Designing a nanobody against a bacterial methyltransferase domain

A protein surface that mixes hydrocarbon, charge and exposed backbone asks a binder to cover its nonpolar patches while replacing the water stripped from its polar groups. That was the problem at this site on a bacterial methyltransferase domain-containing protein, where a helix lay beside beta strands.

Target sequence: MLYDPWLDRWLPLLTQQYSGELVLDIGCGHGDDLRTLARAGFRVMGFDRSAVAVALARRRVPGARIEHTDFRERFAVGVPSLGVVVASLSLHYYPWEETLALVAKIRSALRPGGLLLCRLNSTTDRHFGAGRGDEIEPNLFLIDGHPKRFFDEESVSALFSKGWKTLSIQQLHTRKYLRQKALWEVVLERSAN

Starting nanobody (VHH): QVQLQESGGGLVQAGGSLRLSCAASGSLSGLVAMDWDRQAPGKQRELVATITSEGSIKYADSVKGRFTISRDNAKNTVYLQMNSLKPEDTAVYYCNAKIRRTETLVFSYWGQGTQVTVSS

Here is the predicted structure of the unmutated complex.
């Protein structure tokens, strides 16, 4: 799979307003986004449930704190106060109530004015499984043995209904496996309560 | 869900004119503004013109006096009339709609773009 350097357009904002802050990448995979952020001078942490992904990410980003963990369980224990959270295509594995709870935990872990940059599967994504497989609950499908949620305007609005200020919410297409993938790019600032 | 389709791009000689159209489908309830942006090869995307739901209009300095944005509410279509075109206007032109869905969340929708090429 080709890496999509989607964070590059956000680096000017991040370096100008969040310089030196702690960044957590939830579902960091092989560390592509972590490496981008580390090269830009950030202190970076990553969570991933794949031991193989964590091992590769540690090699590629040796200065990062990368944990092999389920991030639902990790957030239950508590995380350091964060300036930035990145969650690229990593929030879609769960029933709706757990998804809402996870976003609430992410918001609580961000300092006021902290930034969430995430990408979510779009219901318009015909190539990567939208509407395929057994529907476990609305817009959550069992695909290749794994739950995968797709988000529309209403679910994005519901997920971030409280405590956020919009910097950008847009539907984009990117290439994955030589095919276009439809996703939401969502960049939000934590507001004061 | 909102979808935008641009048309009207093409090849034109310097000094010529083109009119771009952007047809919107889906619910425009909560519309804040519609924009034309452009992106030249190797450059960042830049705002060209905006028209708000209230009818307020703004232009980039580089196109003032040459470009006119307008909106046909009955057709849910936004136009960009481009006169006195220059080679530096060569770019892909994108339509954008900004739509408020909650008190705090504003969604942006992009068209796929239409190529404008201005030859010297």
């Amino acid at each position: 799979m080709l890496y999509d350097p989607w964070l590059d357009r956000w680096l000017p904002l991040l370096t100008q307003q969040y310089s030196g802050e702690l960044v957590l990448d939830i579902g960091c995979g092989h560390g592509d986004d972590l490496r981008t952020l580390a090269r830009a001078g950030f202190r970076v942490m990553g969570f991933d449930r794949s031991a193989v992904a964590v091992a590769l990410a540690r090699r590629r980003v040796p200065g990062a704190r990368i944990e092999h963990t389920d991030f639902r369980e990790r957030f239950a224990v508590g995380v350091p106060s964060l300036g930035v959270v990145v969650a690229s295509l990593s929030l879609h594995y769960y029933p709706w109530e757990e998804t809402l709870a996870l976003v609430a935990k992410i918001r609580s872990a961000l300092r006021p004015g902290g930034l969430l940059l995430c990408r979510l599967n779009s219901t318009t994504d015909r190539h990567f499984g939208a509407g395929r497989g057994d529907e476990i609950e609305p817009n959550l499908f069992l695909i290749d043995g794994h739950p995968k949620r797709f988000f529309d305007e209403e679910s994005v609005s519901a997920l971030f209904s409280k405590g956020w200020k919009t910097l950008s919410i847009q539907q984009l297409h990117t290439r994955k496996y030589l095919r276009q993938k439809a996703l939401w790019e969502v960049v939000l600032e934590r507001s004061a309560n | 869900q909102v979808q935008l389709q641009e048309s009207g791009g093409g090849l034109v000689q310097a000094g010529g004119s083109l009119r771009l159209s952007c047809a919107a489908s889906g619910s425009l309830s909560g519309l804040v503004a519609m924009d034309w942006d452009r992106q030249a090869p190797g450059k960042q995307r830049e705002l060209v013109a905006t028209i708000t739901s209230e009818g307020s209009i703004k232009y980039a300095d580089s196109v003032k006096g040459r470009f006119t944005i307008s909106r046909d509410n009955a057709k849910n279509t936004v136009y960009l009339q481009m006169n006195s075109l220059k080679p530096e206007d060569t770019a892909v032109y994108y339509c954008n709609a900004k739509i408020r869905r909650t008190e705090t969340l504003v969604f942006s929708y992009w068209g796929q773009g239409t190529q404008v090429t201005v030859s010297s």

Every structure and every effect on binding described here was a computational judgment, and none was measured. Residues are numbered sequentially along each chain, without an antibody numbering scheme.

The target's helix presented E153, V156, S157 and F160, and its strands presented T166, I169, Q170, Q171 and W184. The nanobody met them mainly through its CDR3 loop, helped by framework residues Q1 and W110. Each step made one or more substitutions in the best design so far, called the parent, and was compared with it.

Step 1. Substituting F to E at binder position 107, in CDR3, gave a large predicted regression from the parent. The ring had rested against the target's E153, V156, I169 and W184, between helix and strands, and the variant could not be placed reliably. A carboxylate would presumably have been costly to bury among nonpolar groups and beside another acid.

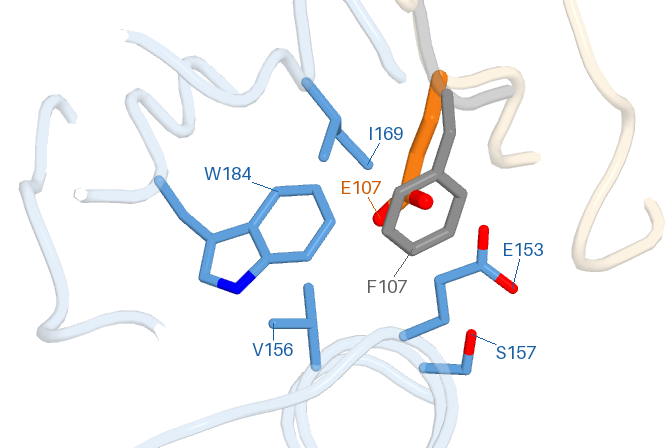
F to E at 107, overlaid on the parent's pose near target E153, V156, I169 and W184, with the old side chain gray, the new one orange and the target's residues blue. In every panel, a dashed line is a polar contact in that particular model; the description keeps to bonds found in a majority of the models.

Step 2. Y to L at position 109, also in CDR3, made a worse binder by prediction. Tyrosine had hydrogen-bonded to the target's E153, whereas leucine leaned against target W184. The nonpolar contact apparently did not repay the loss of the hydroxyl's bond to the acid.

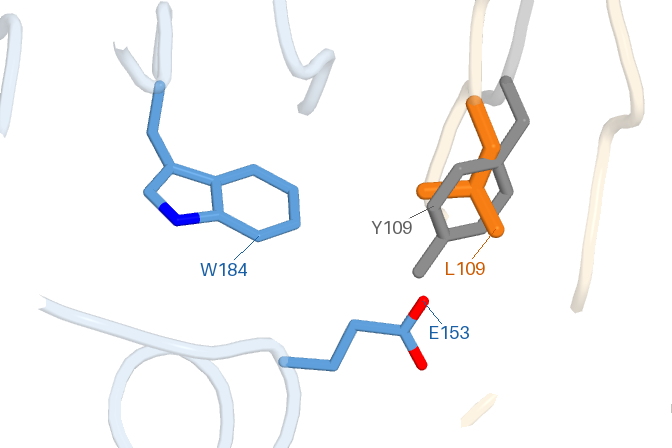
Y to L at 109, with target E153 and W184.

Step 3. The variant with F to H at position 107 was predicted to bind far worse than the parent. No dependable arrangement emerged to replace phenylalanine's contacts with target V156, I169 and W184. Histidine is aromatic but smaller and more polar, so a flat ring alone seemed insufficient.

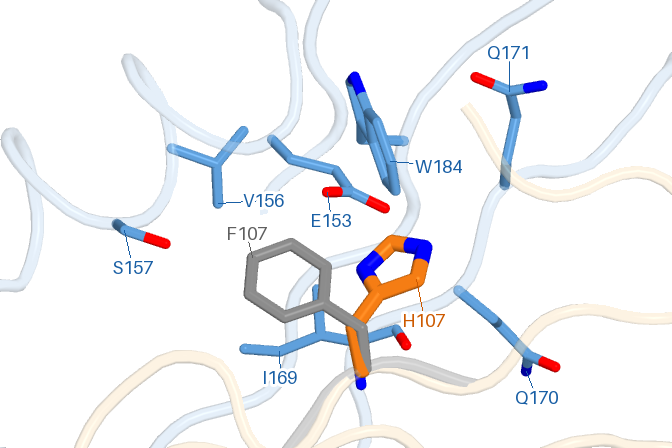
F to H at 107, overlaid on the parent's pose near target E153, V156, I169 and W184.

Step 4. F to S at position 107 was expected to make the nanobody hold the target much less tightly. Again the model found no convincing complex. Serine would have left the space between target V156, I169 and W184 largely empty, which, together with glutamate and histidine, suggested a need for nonpolar bulk.

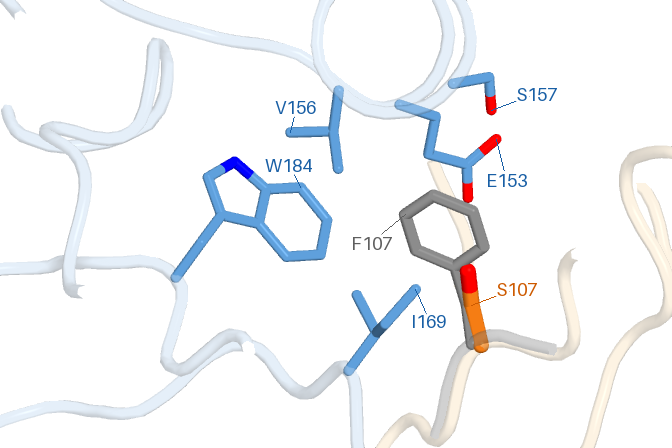
F to S at 107, overlaid on the parent's pose near target V156, I169 and W184.

Step 5. Carrying R to L at CDR3 position 101, the binder was severely impaired in predicted binding. Arginine had lain against the target's E153 and formed a salt bridge with it, and without it the binder's position became uncertain. Leucine offered hydrocarbon but no positive charge, the likely missing ingredient.

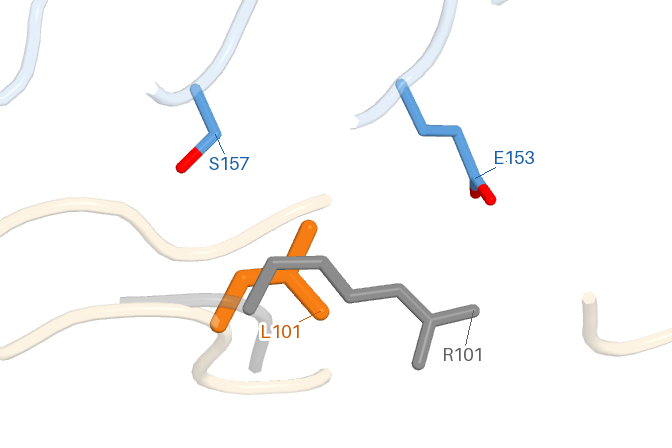
R to L at 101, with target E153 and S157.

Step 6. T to H at CDR3 position 104 brought essentially no computed change from the parent, which was retained. Both residues hydrogen-bonded to the target's T166 through their backbone, which probably explained why the side chain mattered so little.

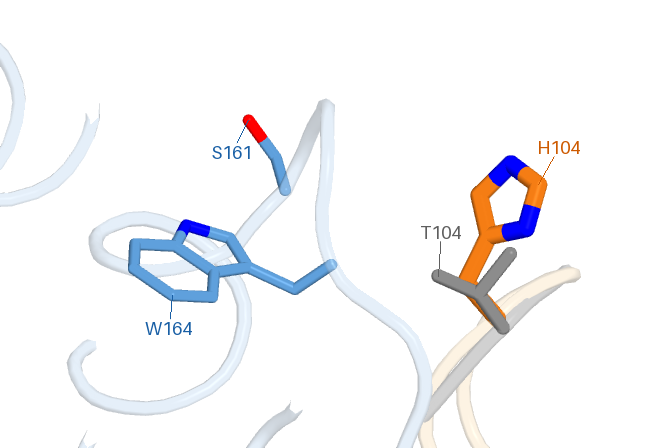
T to H at 104, with target S161 and W164.

Step 7. R to K at position 100 with S to I at position 108, both in CDR3, was a neutral change by prediction and was not kept. Neither residue at 100 touched the target steadily. I108 preserved serine's backbone pairing with target I169, extended it to Q171 and rested against Q170. Binder Y109 also reached Q171, but binder V106 lost its backbone bond to target T166, so gains and losses may have cancelled.

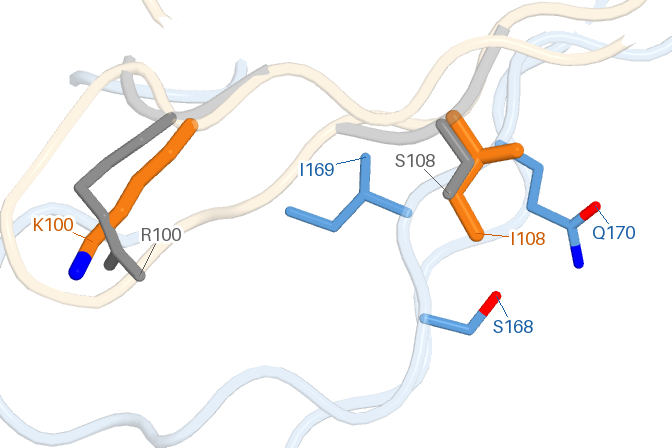
S to I at 108, made with R to K at 100, with target S168, I169 and Q170.

Step 8. The variant with L to D at CDR3 position 105 was predicted to be a better binder, and it became the parent. Leucine had covered target S157, F160 and I169. Aspartate stayed against I169 and hydrogen-bonded to S157 and T166, whose hydroxyls suit a carboxylate. Elsewhere, binder S108 gained backbone pairing with target Q171 and contact with Q170, and binder Q3 met target T124, while binder T104 and V106 lost their backbone bonds to T166. The gain may therefore have reflected a resettled loop as much as the aspartate's own bonds.

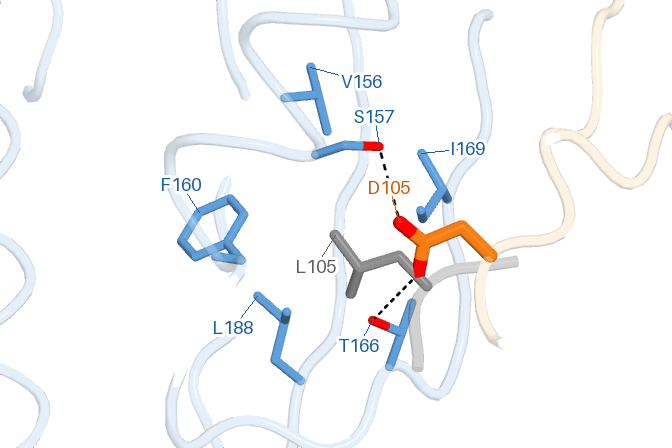
L to D at 105, with target S157, F160, T166 and I169.

Step 9. V to K at CDR3 position 106 tightened the modelled binding and was carried forward. The contacts did not explain this, since both residues only grazed target I169. Indeed, binder D105 lost its bond to S157 and its contact with I169, binder Q3 left T124, and binder R45 came close to the like-charged target R9.

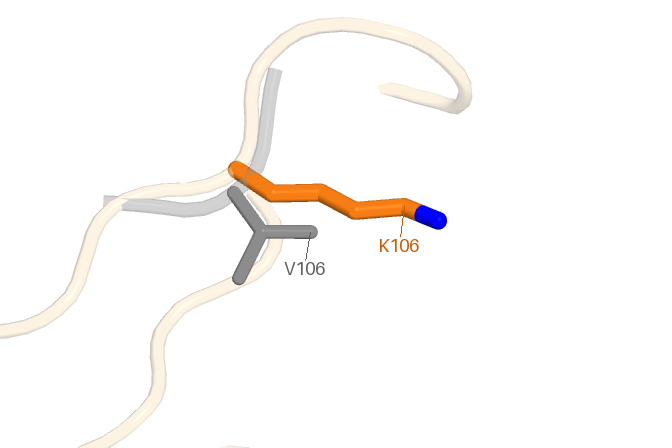
V to K at 106, with no target residue near enough to be drawn.

Step 10. Carrying F to W at position 107 and S to D at position 108, the binder was impaired in predicted binding. Tryptophan kept the contacts with target E153, I169 and W184 and added V156, which phenylalanine no longer reached in this parent. Aspartate kept serine's pairing with the strand. The larger ring or the new charge might have been responsible, but the contacts showed no loss and neither substitution was tested alone.

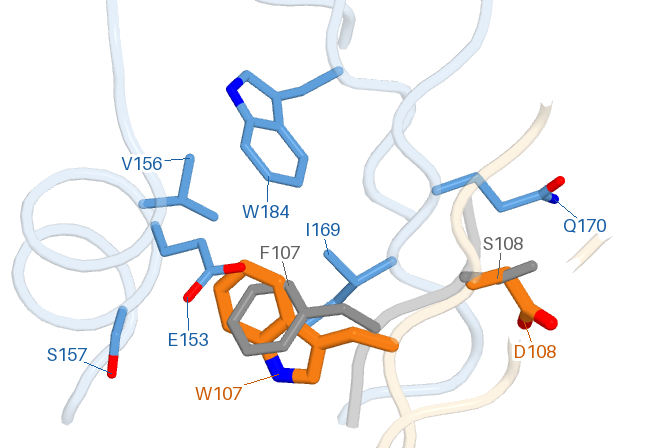
F to W at 107 and S to D at 108, with target E153, V156, I169, Q170 and W184.

Step 11. S to Y at position 108 with Y to L at position 109 was computed to be a large regression. In the parent, S108 had paired with the target's strand, while Y109 bonded to E153 and lay against Q171 and W184. The variant had no trustworthy placement. Leucine at 109 had already been unfavorable in step 2, but on another parent, so the share due to each substitution remained unknown.

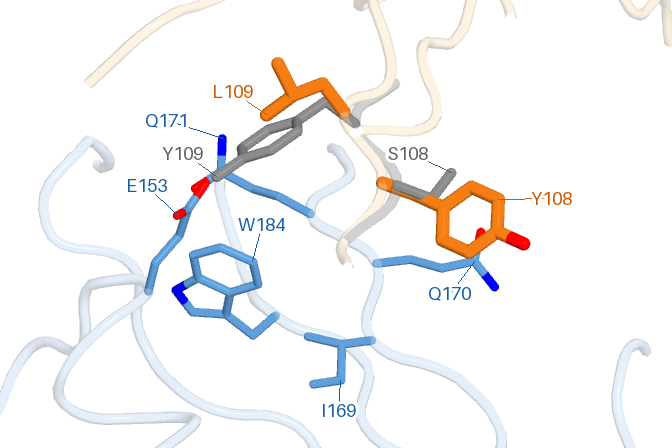
S to Y at 108 and Y to L at 109, overlaid on the parent's pose near target E153, Q170, Q171 and W184.

Step 12. S to N at position 108 appeared neutral in the prediction, and the parent stood. Asparagine made the same backbone bonds to target I169 and Q171 and the same contact with Q170, while binder D105 regained its bond to S157. Strand pairing uses main-chain atoms, which this exchange left intact.

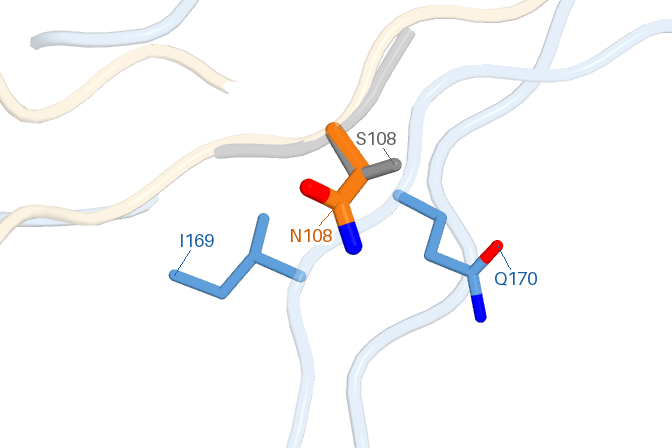
S to N at 108, with target I169 and Q170.

Step 13. The variant with D to M at position 105 and S to N at position 108 was predicted to bind better, and it became the parent. Aspartate had only brushed target S157, whereas the longer, flexible methionine lay across S157, S161 and I169. N108 kept the strand pairing. Binder Q1 gained bonds to target Q171 and the backbone of E153, and binder R101 settled against E153 as Y109 eased away while keeping its hydrogen bond. Binder R45 also moved off target R9. Because asparagine alone had been neutral on the same parent, methionine was the likely source of the gain.

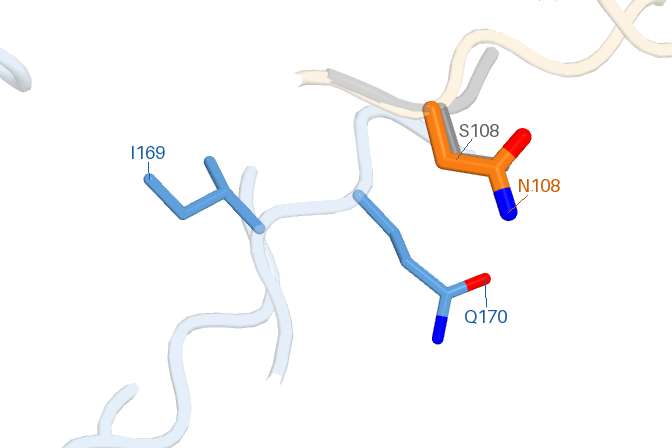
S to N at 108, with target I169 and Q170.

Step 14. Y to S at position 109 was expected to loosen the binder's hold. Tyrosine had bonded to target E153 and covered Q171 and W184, but serine scarcely reached Q171. Binder M105 also lost contact with target I169, though binder V2 gained a backbone bond to Q171. A hydroxyl seemed of little use without the ring that carried it out to E153.

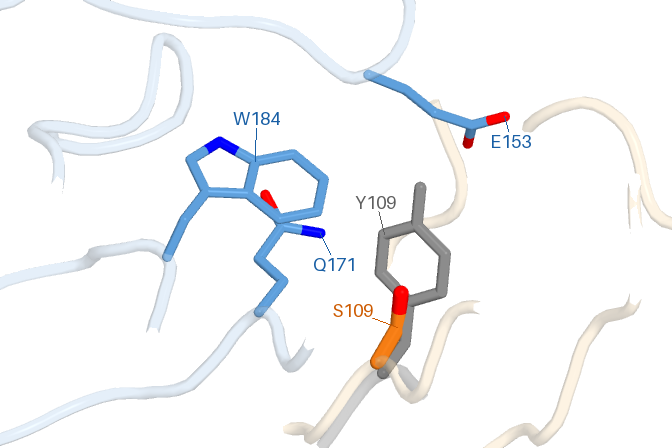
Y to S at 109, with target E153, Q171 and W184.

Step 15. Carrying Y to P at position 109, the binder was greatly weakened in the prediction, and no reliable complex was obtained. Proline could supply neither tyrosine's bond to target E153 nor its broad contact with Q171 and W184. Its constrained backbone may also have distorted the neighboring strand pairing.

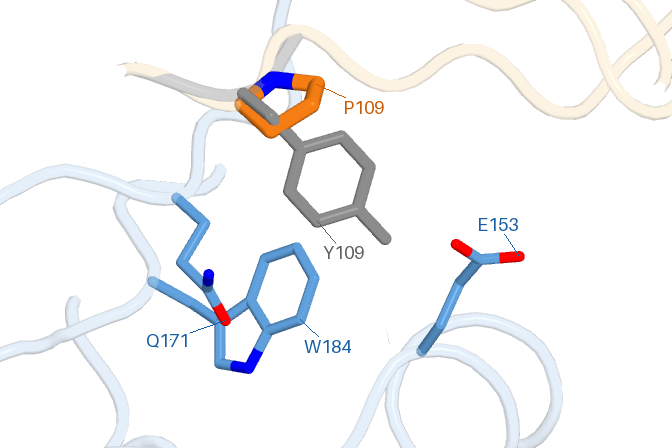
Y to P at 109, overlaid on the parent's pose near target E153, Q171 and W184.

Step 16. M to L at position 105 gave no clear computed change, so methionine stayed. Leucine still touched target S157 and S161 but not I169, while binder Q112 gained contact with target Q180. Leucine had trailed aspartate in step 8 yet now matched the residue that replaced aspartate, suggesting that the preference here depended on the surrounding loop.

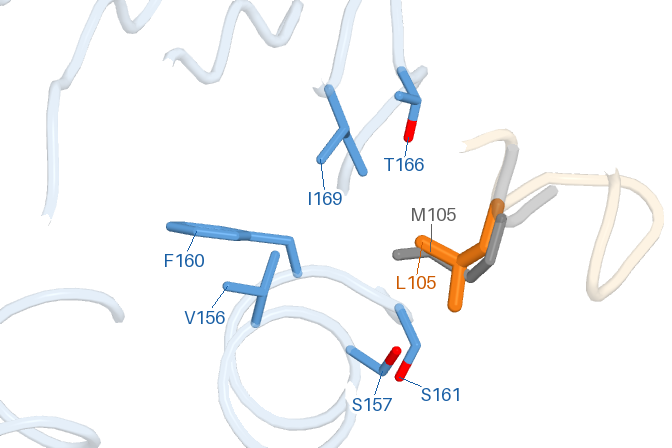
M to L at 105, with target S157, S161 and I169.

Step 17. R to L at position 101 with Y to S at position 109 made a far worse binder by prediction. L101 still touched target E153 but formed no salt bridge, and S109 bonded to Q171 instead of E153. Binder Q1 lost its contacts with target D152, E153 and Q171, while V2 gained backbone bonds to E153 and Q171. Serine alone had cost less in step 14, so the further loss pointed to removal of the arginine, in agreement with step 5.

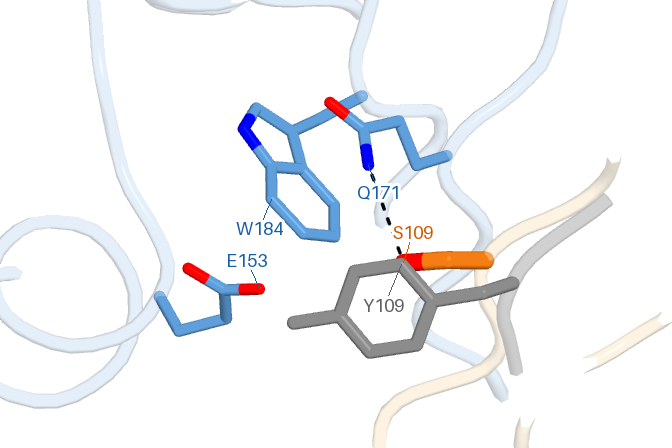
Y to S at 109, with target E153, Q171 and W184.

Step 18. The variant with T to S at position 104 and N to M at position 108 was predicted to bind about as well as the parent and was not kept. S104 lost the backbone bond to target T166, and binder M105 slipped from target S161. M108 preserved the pairing with I169 and Q171 and the contact with Q170, again suggesting latitude for side chains here.

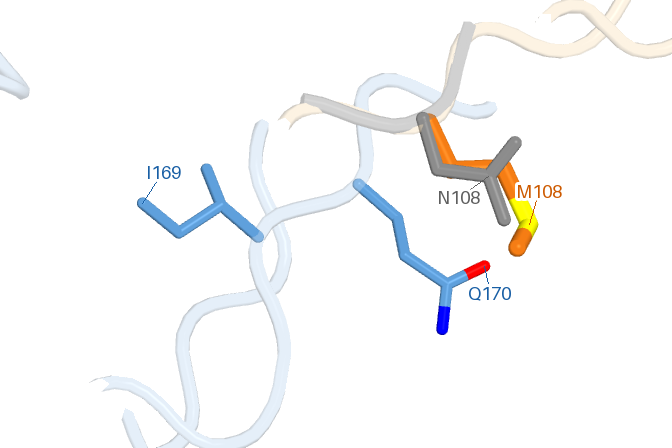
N to M at 108, with target I169 and Q170.

The best design overall came from step 13. It differed from the start by L to M at position 105, V to K at position 106 and S to N at position 108, and it was predicted to bind far better, with a confidently modelled interface.

Final nanobody: QVQLQESGGGLVQAGGSLRLSCAASGSLSGLVAMDWDRQAPGKQRELVATITSEGSIKYADSVKGRFTISRDNAKNTVYLQMNSLKPEDTAVYYCNAKIRRTETMKFNYWGQGTQVTVSS

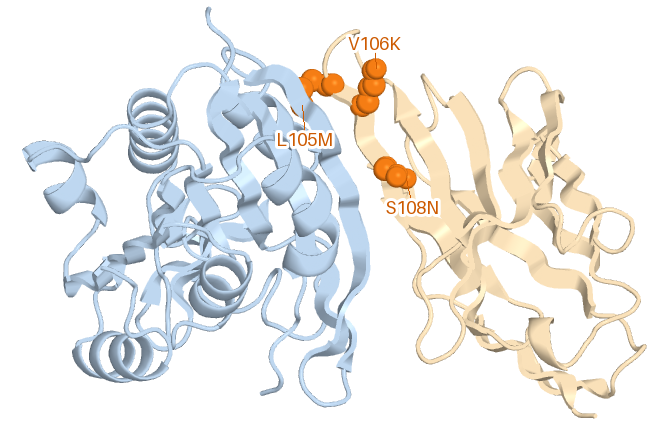
The whole final complex, with the target pale blue, the binder pale orange and the side chains that differ from the start as orange spheres.

For this target, the predictions favored a core of binder R101, F107 and Y109. Position 107 called for a nonpolar ring against target V156, I169 and W184, and acidic, small or polar replacements were heavily penalized. Tryptophan was tried only in an unfavorable pair. Target E153 was best served by both a positive charge at 101 and a tyrosine at 109, whose ring also covered Q171 and W184. Leucine at 101, and leucine, serine or proline at 109, were substitutions to avoid.

Around that core, the favored design paired its backbone with target I169 and Q171 through position 108, with framework W110 continuing along the strand and Q1 bonding to E153 and Q171. Position 108 accepted serine or asparagine and, in paired substitutions, isoleucine or methionine, while aspartate and tyrosine appeared only in unfavorable pairs. Positions 100 and 104 tolerated the changes tried. In the final loop, the predictions favored methionine or leucine at 105, against target S157 and S161, and retained lysine at 106, whose computed benefit the contacts never explained.